The starting design is a nanobody (VHH) of 125 residues, modelled with its CDR2 and CDR3 loops against a mostly helical patch of a Xanthomonadales transcriptional regulator with an XRE-family HTH domain. All structures and binding effects described here are computed predictions, and none has been measured.

Target sequence, possibly one domain of the protein: MNQGELRVLASVSARNADDQTLRLCASEEEAIAVSLRLSGCHQTEIAKRMGISGAYLTMLKKGERTLTVKMARRLIEATGWNLVRQYRDLQSALRAAQGRPREMDRISYIASFSEAA

Starting binder sequence: QVQLVESGGGSVQAGGSLRLSCAASGSFDSIQLAGWFRQAPGKEREGVAALLPLFDRTYYANSVKGRFTVSLDNAKNTVYLQMNSLKPEDTALYYCAASNKLTLNPLRPEEYDYWGQGTQVTVSA

Computed backbone of the complex, before any changes:
Amino acid sequence: MNQGELRVLASVSARNADDQTLRLCASEEEAIAVSLRLSGCHQTEIAKRMGISGAYLTMLKKGERTLTVKMARRLIEATGWNLVRQYRDLQSALRAAQGRPREMDRISYIASFSEAA
Amino acid sequence: QVQLVESGGGSVQAGGSLRLSCAASGSFDSIQLAGWFRQAPGKEREGVAALLPLFDRTYYANSVKGRFTVSLDNAKNTVYLQMNSLKPEDTALYYCAASNKLTLNPLRPEEYDYWGQGTQVTVSA
């Protein structure tokens, strides 16, 4: 991309899931699956929009592959729902409120922070 | 508005199986909660099974775990209860219920807005 191009990102028409939907998510994998169902689109179409195979998207749903920050953004853009971002923000706030150290999990939060250090 | 109609009740011998159906009609982009309840004479209505379709998550009373299965057919807007290994203690009037609101307590009847009229299940020894 040339340096002089500005991409005016229109406000993504991504919607926030309501509080009850967010609180019922037991894992990030469940937030991925719920996002797909909320989209009303076939999984193959969502995978196409994300630039991945249907099989890879299935692995993300099962927690067999890590949902990177880049892939989370693609999921939000493809499904139209912010739920995965909302889930990550809620989990970060809950850890901070409980005074717990950050722990290793299947979500890439720790990896992205550790790599910046 | 949601309307619920149960069917599939009847009499069966112990060890038998029945499949209950709950046809849901009305405008439905928003059923968030579906459940089955039962009431035997002289007892309070109790939760049997529930489903949160958005989460593909099911809940069961301990007395029916491993024997009953709740499911949803989105194309038909129909909730099912497959009842296997039936016991005389399962004899009751079975109700289908639904709500447009999610809950953390899906086996509680207070969480449901819409109710069917009930279908009788009788299990003889």

Residues are numbered sequentially along each chain, without an antibody numbering scheme. In the binder's CDR2, F55 lies against target T21, L24, C25, E30 and V34. Binder L54 rests on target V34, R37 and L38, and its backbone hydrogen-bonds to R37. Binder D56 forms a salt bridge with target R37, while binder R57 pairs with target E30 and hydrogen-bonds to the backbone of target L24. That same leucine meets binder L52 from CDR2 and L102 and L104 from CDR3. Each step is compared with the working design, the best one so far.

Problem 1. The mutations L52→V and F55→V shrink two CDR2 side chains together. Binder L52 touches target L24, and binder F55 spreads across target T21, L24, C25, E30 and V34. How does the pair of valines fare?

Solution. The variant ranks worse, so the starting design stays. V52 has no lasting contact with the target, and V55 reaches only target L24. Lost hydrophobic packing is the likely cause, although the step cannot divide the cost between the mutations.

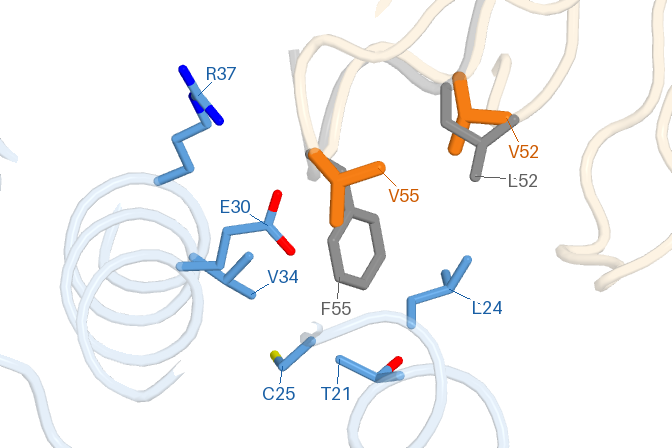
Binder mutations F55→V and L52→V are shown near target T21, L24, C25, E30 and V34, with old side chains gray, new ones orange and target residues blue. Only one of the repeated predictions is pictured each time, with dashes for its possible hydrogen bonds; the discussion ignores those that don't recur across predictions.

Problem 2. In CDR3, binder L102 sits against Q20, T21 and L24 on a target helix. What does L102→V, which shortens the side chain by a carbon, do to the prediction?

Solution. Predicted affinity is higher, and V102 enters the working design. Valine still meets target Q20, T21 and L24, so the contacts alone do not explain the gain. Its compact shape may fit more easily against the helix, with less flexibility to give up on binding.

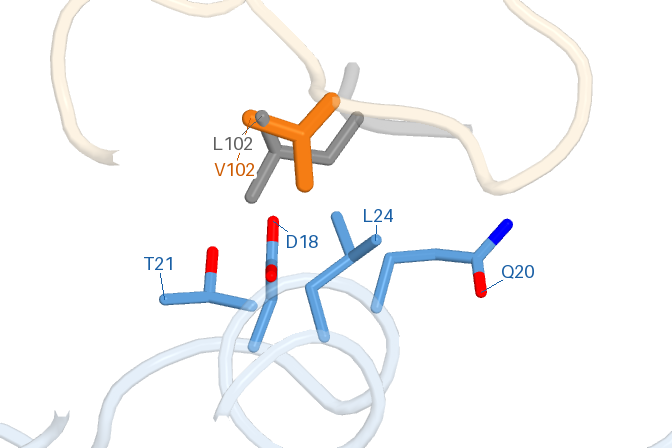
Binder L102→V appears with target D18, Q20, T21 and L24, the old binder laid onto the new pose.

Problem 3. Binder I31, in CDR1, makes no consistent contact with the target. What follows when I31→K replaces it with a long, positively charged side chain?

Solution. The mutation is predicted to be neutral and is not kept. K31 finds no steady partner either, which probably explains why the change in chemistry matters so little here.

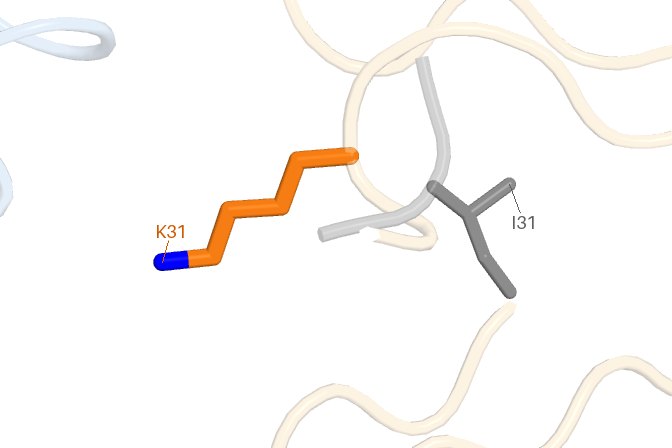
Binder I31→K is shown with no target residue close enough to be drawn.

Problem 4. The neighboring binder residue, Q32, also lacks a stable target contact. How does Q32→H, which exchanges an amide for an imidazole ring, compare?

Solution. It comes out ahead in the prediction, and H32 joins V102 in the working design. The histidine only grazes target L38. The ring may fill a little space at the rim or help settle CDR1, but so faint a contact leaves the reason uncertain.

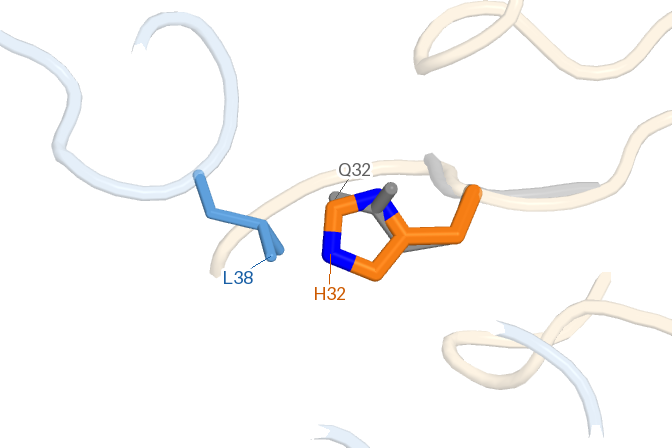
Binder Q32→H is drawn beside target L38, with the old binder superposed on the new pose.

Problem 5. Binder L54, in CDR2, nestles against target V34, R37 and L38 and makes a backbone hydrogen bond to R37. What is the effect of the larger, aromatic side chain brought by L54→F?

Solution. The result is a predicted loss, and leucine stays. F54 preserves the hydrogen bond and the packing against target R37 and L38, but no longer touches V34. A flat, rigid ring probably follows this helical surface less closely than a branched leucine does.

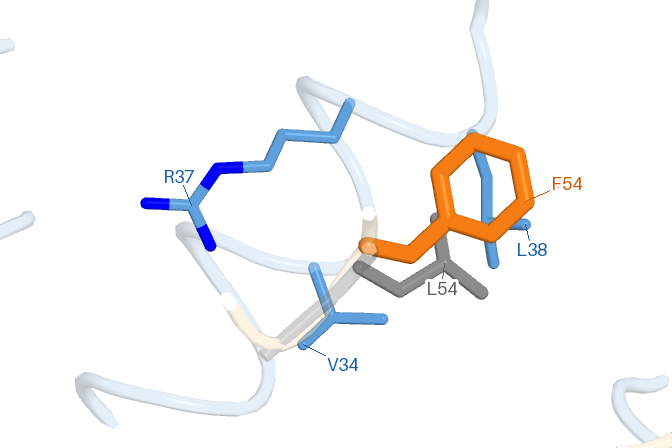
The close-up shows binder L54→F with target V34, R37 and L38.

Problem 6. At the same binder position, L54→D puts a negative charge where leucine contacts target V34, L38 and the positively charged R37. How does this exchange rank?

Solution. It ranks far worse and is discarded. D54 does lie against target R37 and forms a salt bridge with it, but the contacts with V34 and L38 are gone. Aspartate is costly to pull away from water, and the ion pair apparently cannot repay both that cost and the lost nonpolar packing.

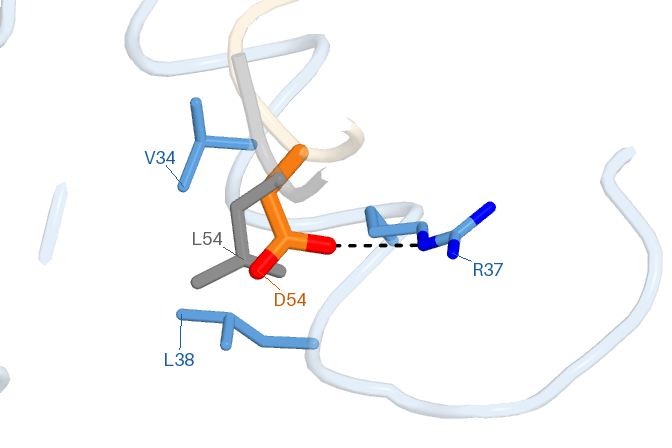
Target V34, R37 and L38 are drawn around binder L54→D.

Problem 7. Binder L104, in CDR3, leans on target L24. Does the more polar ring introduced by L104→H alter the ranking?

Solution. Predicted affinity is about the same, and the working design retains L104. H104 keeps the contact with target L24 and also reaches R23. The position seems tolerant, and touching more of the target brings no evident reward.

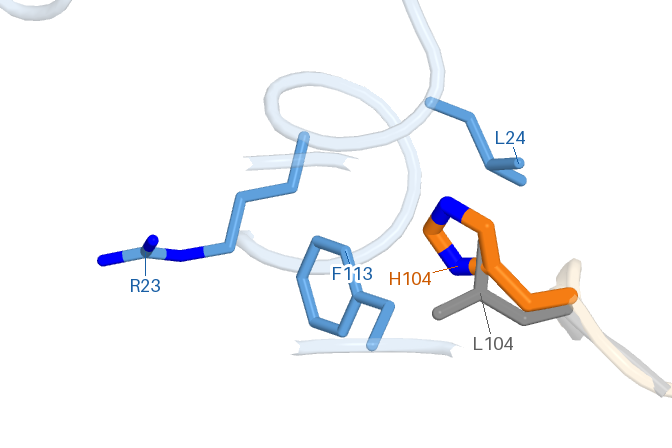
Binder L104→H is shown with target R23, L24 and F113, the old binder overlaid on the new pose.

Problem 8. Two mutations arrive together, F55→K in CDR2 and V102→T in CDR3. Binder F55 covers target T21, L24, C25, E30 and V34, while binder V102 meets target Q20, T21 and L24. What happens when one becomes charged and the other gains a hydroxyl?

Solution. There is a large predicted loss, and neither mutation is kept. The variant cannot be placed reliably on the target, so its contacts are unknown. Making both positions more polar plausibly undermines the hydrophobic center of the interface, but neither mutation is tested alone.

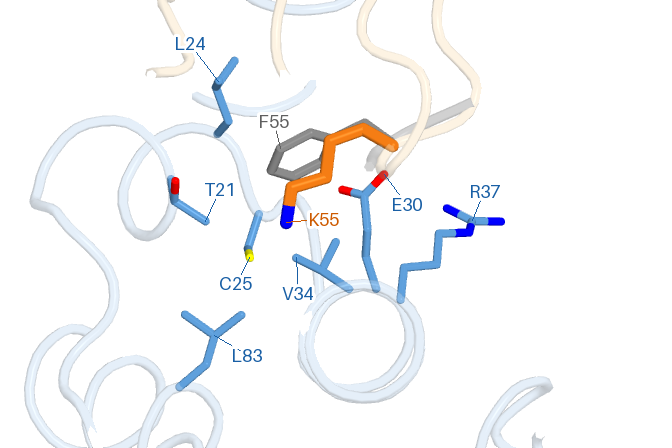
Binder F55→K appears near target T21, L24, C25, E30 and V34, with the variant laid onto the earlier design's pose.

Problem 9. Binder P53, in CDR2, just brushes target R37. How does P53→E, which places a flexible acidic residue near that arginine, turn out?

Solution. The mutation is predicted to be strongly deleterious, so proline remains. E53 makes a backbone hydrogen bond to target R37, which does not account for the loss. Proline restricts backbone motion, and one reasonable inference is that it holds the loop in a shape that presents binder L54 and F55 to the target.

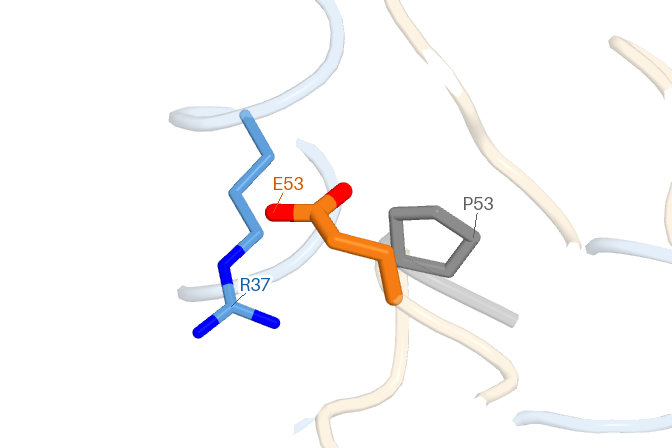
Binder P53→E is pictured next to target R37.

Problem 10. The mutation L104→Y returns to the binder leucine that rests on target L24. What does a bulky aromatic side chain do here?

Solution. It comes out about level in the prediction and is not adopted. Y104 lies against target Q20 as well as L24. As with histidine, any benefit from the added contact may be offset by the cost of accommodating a ring.

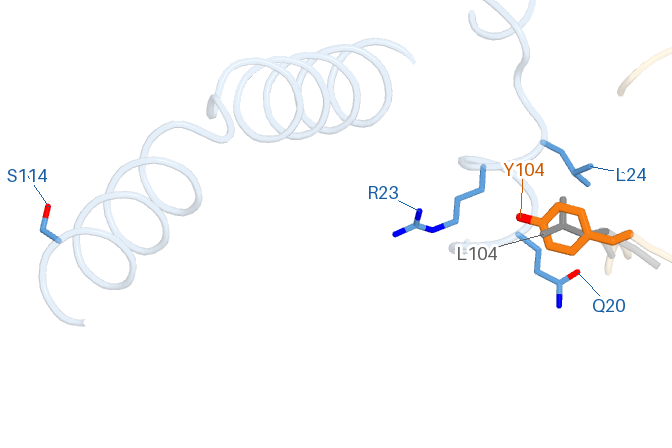
The view shows binder L104→Y with target Q20, R23, L24 and S114.

Problem 11. Binder K101, in CDR3, has only a glancing contact with target D18. What comes of K101→Y, which trades its positive charge for an aromatic ring?

Solution. Predicted affinity is lower, and lysine is retained. Y101 touches target D18 just as lightly, so the contacts offer little explanation. Lysine may contribute a longer-range attraction to the acidic D18 that tyrosine cannot supply.

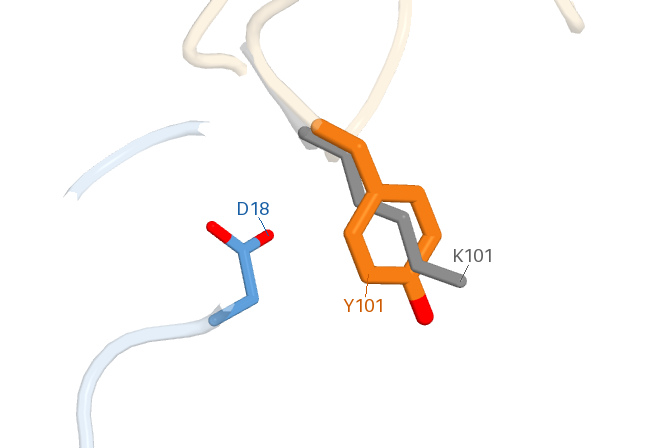
Binder K101→Y is drawn with target D18.

Problem 12. This step combines I31→K in CDR1 with L104→S in CDR3. Binder I31 has no steady target partner, and binder L104 contacts target L24. How does the combination compare with the working design?

Solution. It ranks better, and both mutations are carried forward alongside H32 and V102. K31 now hydrogen-bonds to the backbone of target L38, while the small S104 only skims target Q20 and L24. Less bulk at binder position 104 might let the nanobody settle so that the lysine can reach. However, I31→K alone is neutral in an earlier design and L104→S is never tried alone, so neither can take the credit.

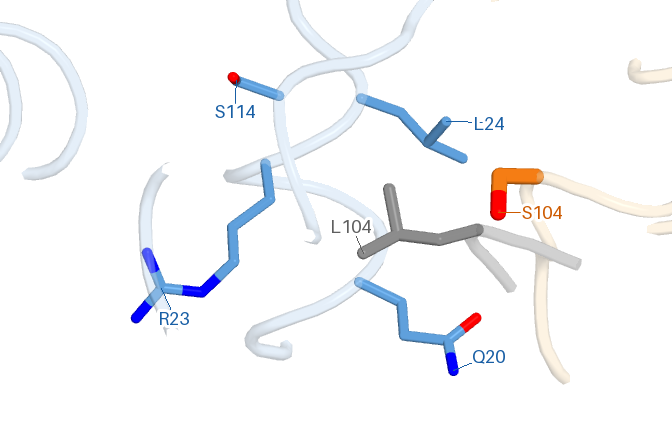
Binder L104→S is shown among target Q20, R23, L24 and S114.

Problem 13. Binder V102 fits against target Q20, T21 and L24. What is the effect of V102→I, which keeps the branching near the backbone and adds a carbon?

Solution. The variant comes out behind in the prediction, and valine stays. I102 holds on to target Q20 and L24 but loses T21. Since leucine and isoleucine each rank below valine, the site appears to prefer the smaller of these hydrophobic side chains.

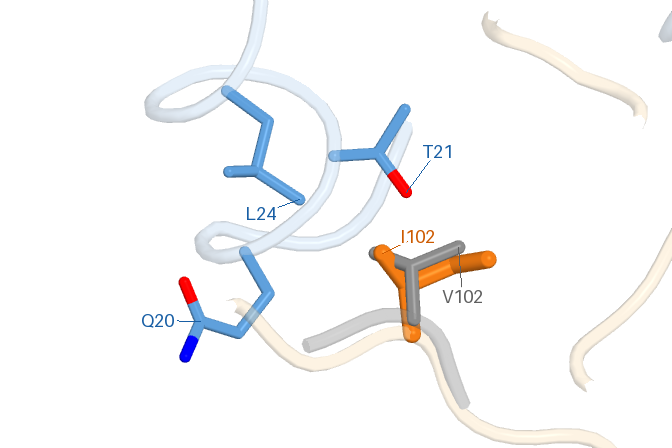
Target Q20, T21 and L24 accompany binder V102→I in this close-up.

Problem 14. Binder N100 lies in CDR3 without any persistent target contact. How does N100→T, a swap between small polar residues, fare?

Solution. The ranking is essentially unchanged, and N100 remains. T100 does not engage the target either. Elsewhere, the hydrogen bond from binder K31 to the backbone of target L38 disappears, which suggests that this bond contributes little by itself.

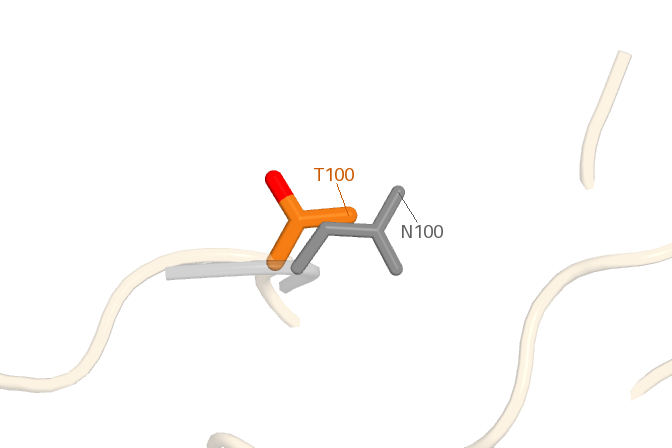
Binder N100→T appears with no target residue near enough to include.

Problem 15. Binder N105, also in CDR3, has no regular partner on the target. What does the longer, positively charged side chain of N105→R bring?

Solution. There is no clear predicted gain or loss, and the working design stands. R105 forms no lasting contact, so its extra reach and charge seem to go unused.

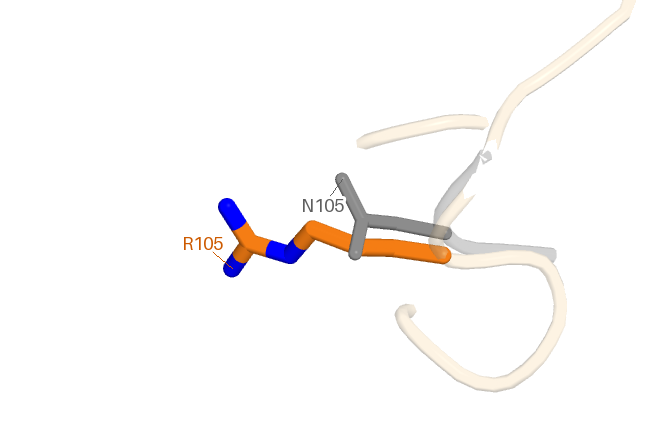
Binder N105→R is pictured without target residues, as none lies close enough.

The best design overall carries I31→K, Q32→H, L102→V and L104→S. It ranks far better than the starting design, and its interface is predicted with confidence.

Final binder sequence: QVQLVESGGGSVQAGGSLRLSCAASGSFDSKHLAGWFRQAPGKEREGVAALLPLFDRTYYANSVKGRFTVSLDNAKNTVYLQMNSLKPEDTALYYCAASNKVTSNPLRPEEYDYWGQGTQVTVSA

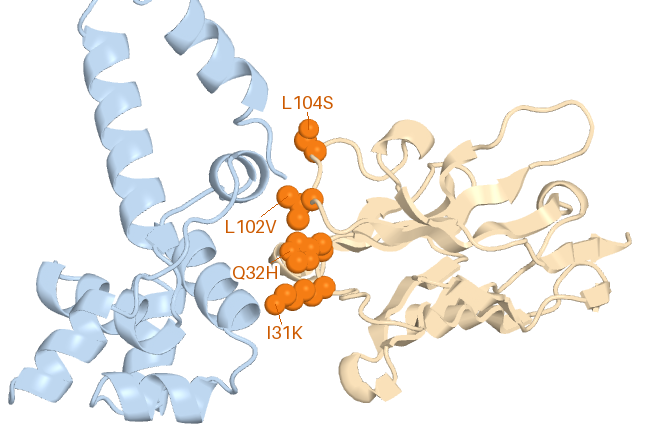
The whole final complex is shown with the target pale blue, the binder pale orange and the side chains that differ from the start as orange spheres.

Against this target, the predictions favor closely fitted hydrophobic side chains with polar contacts beside them. Binder F55 supplies a broad aromatic surface over target T21, L24, C25, E30 and V34. Binder position 102 does best with a compact valine against target Q20, T21 and L24. Binder position 54 favors leucine, which in the final model rests on target R37 and L38 and keeps its backbone hydrogen bond to R37. Binder R57, never varied, provides the salt bridge to target E30 and a hydrogen bond to the backbone of target L24, while binder K31 adds an apparently dispensable bond to the backbone of target L38.

Around this center, the predictions favor keeping binder P53, H32 and K101 despite their light contacts, and they allow varied side chains at position 104. They disfavor shrinking binder positions 52 and 55 together, making 55 and 102 polar together, and putting a larger side chain at 54 or 102. Acidic residues at binder positions 53 or 54 bring large predicted losses, even with target R37 close by.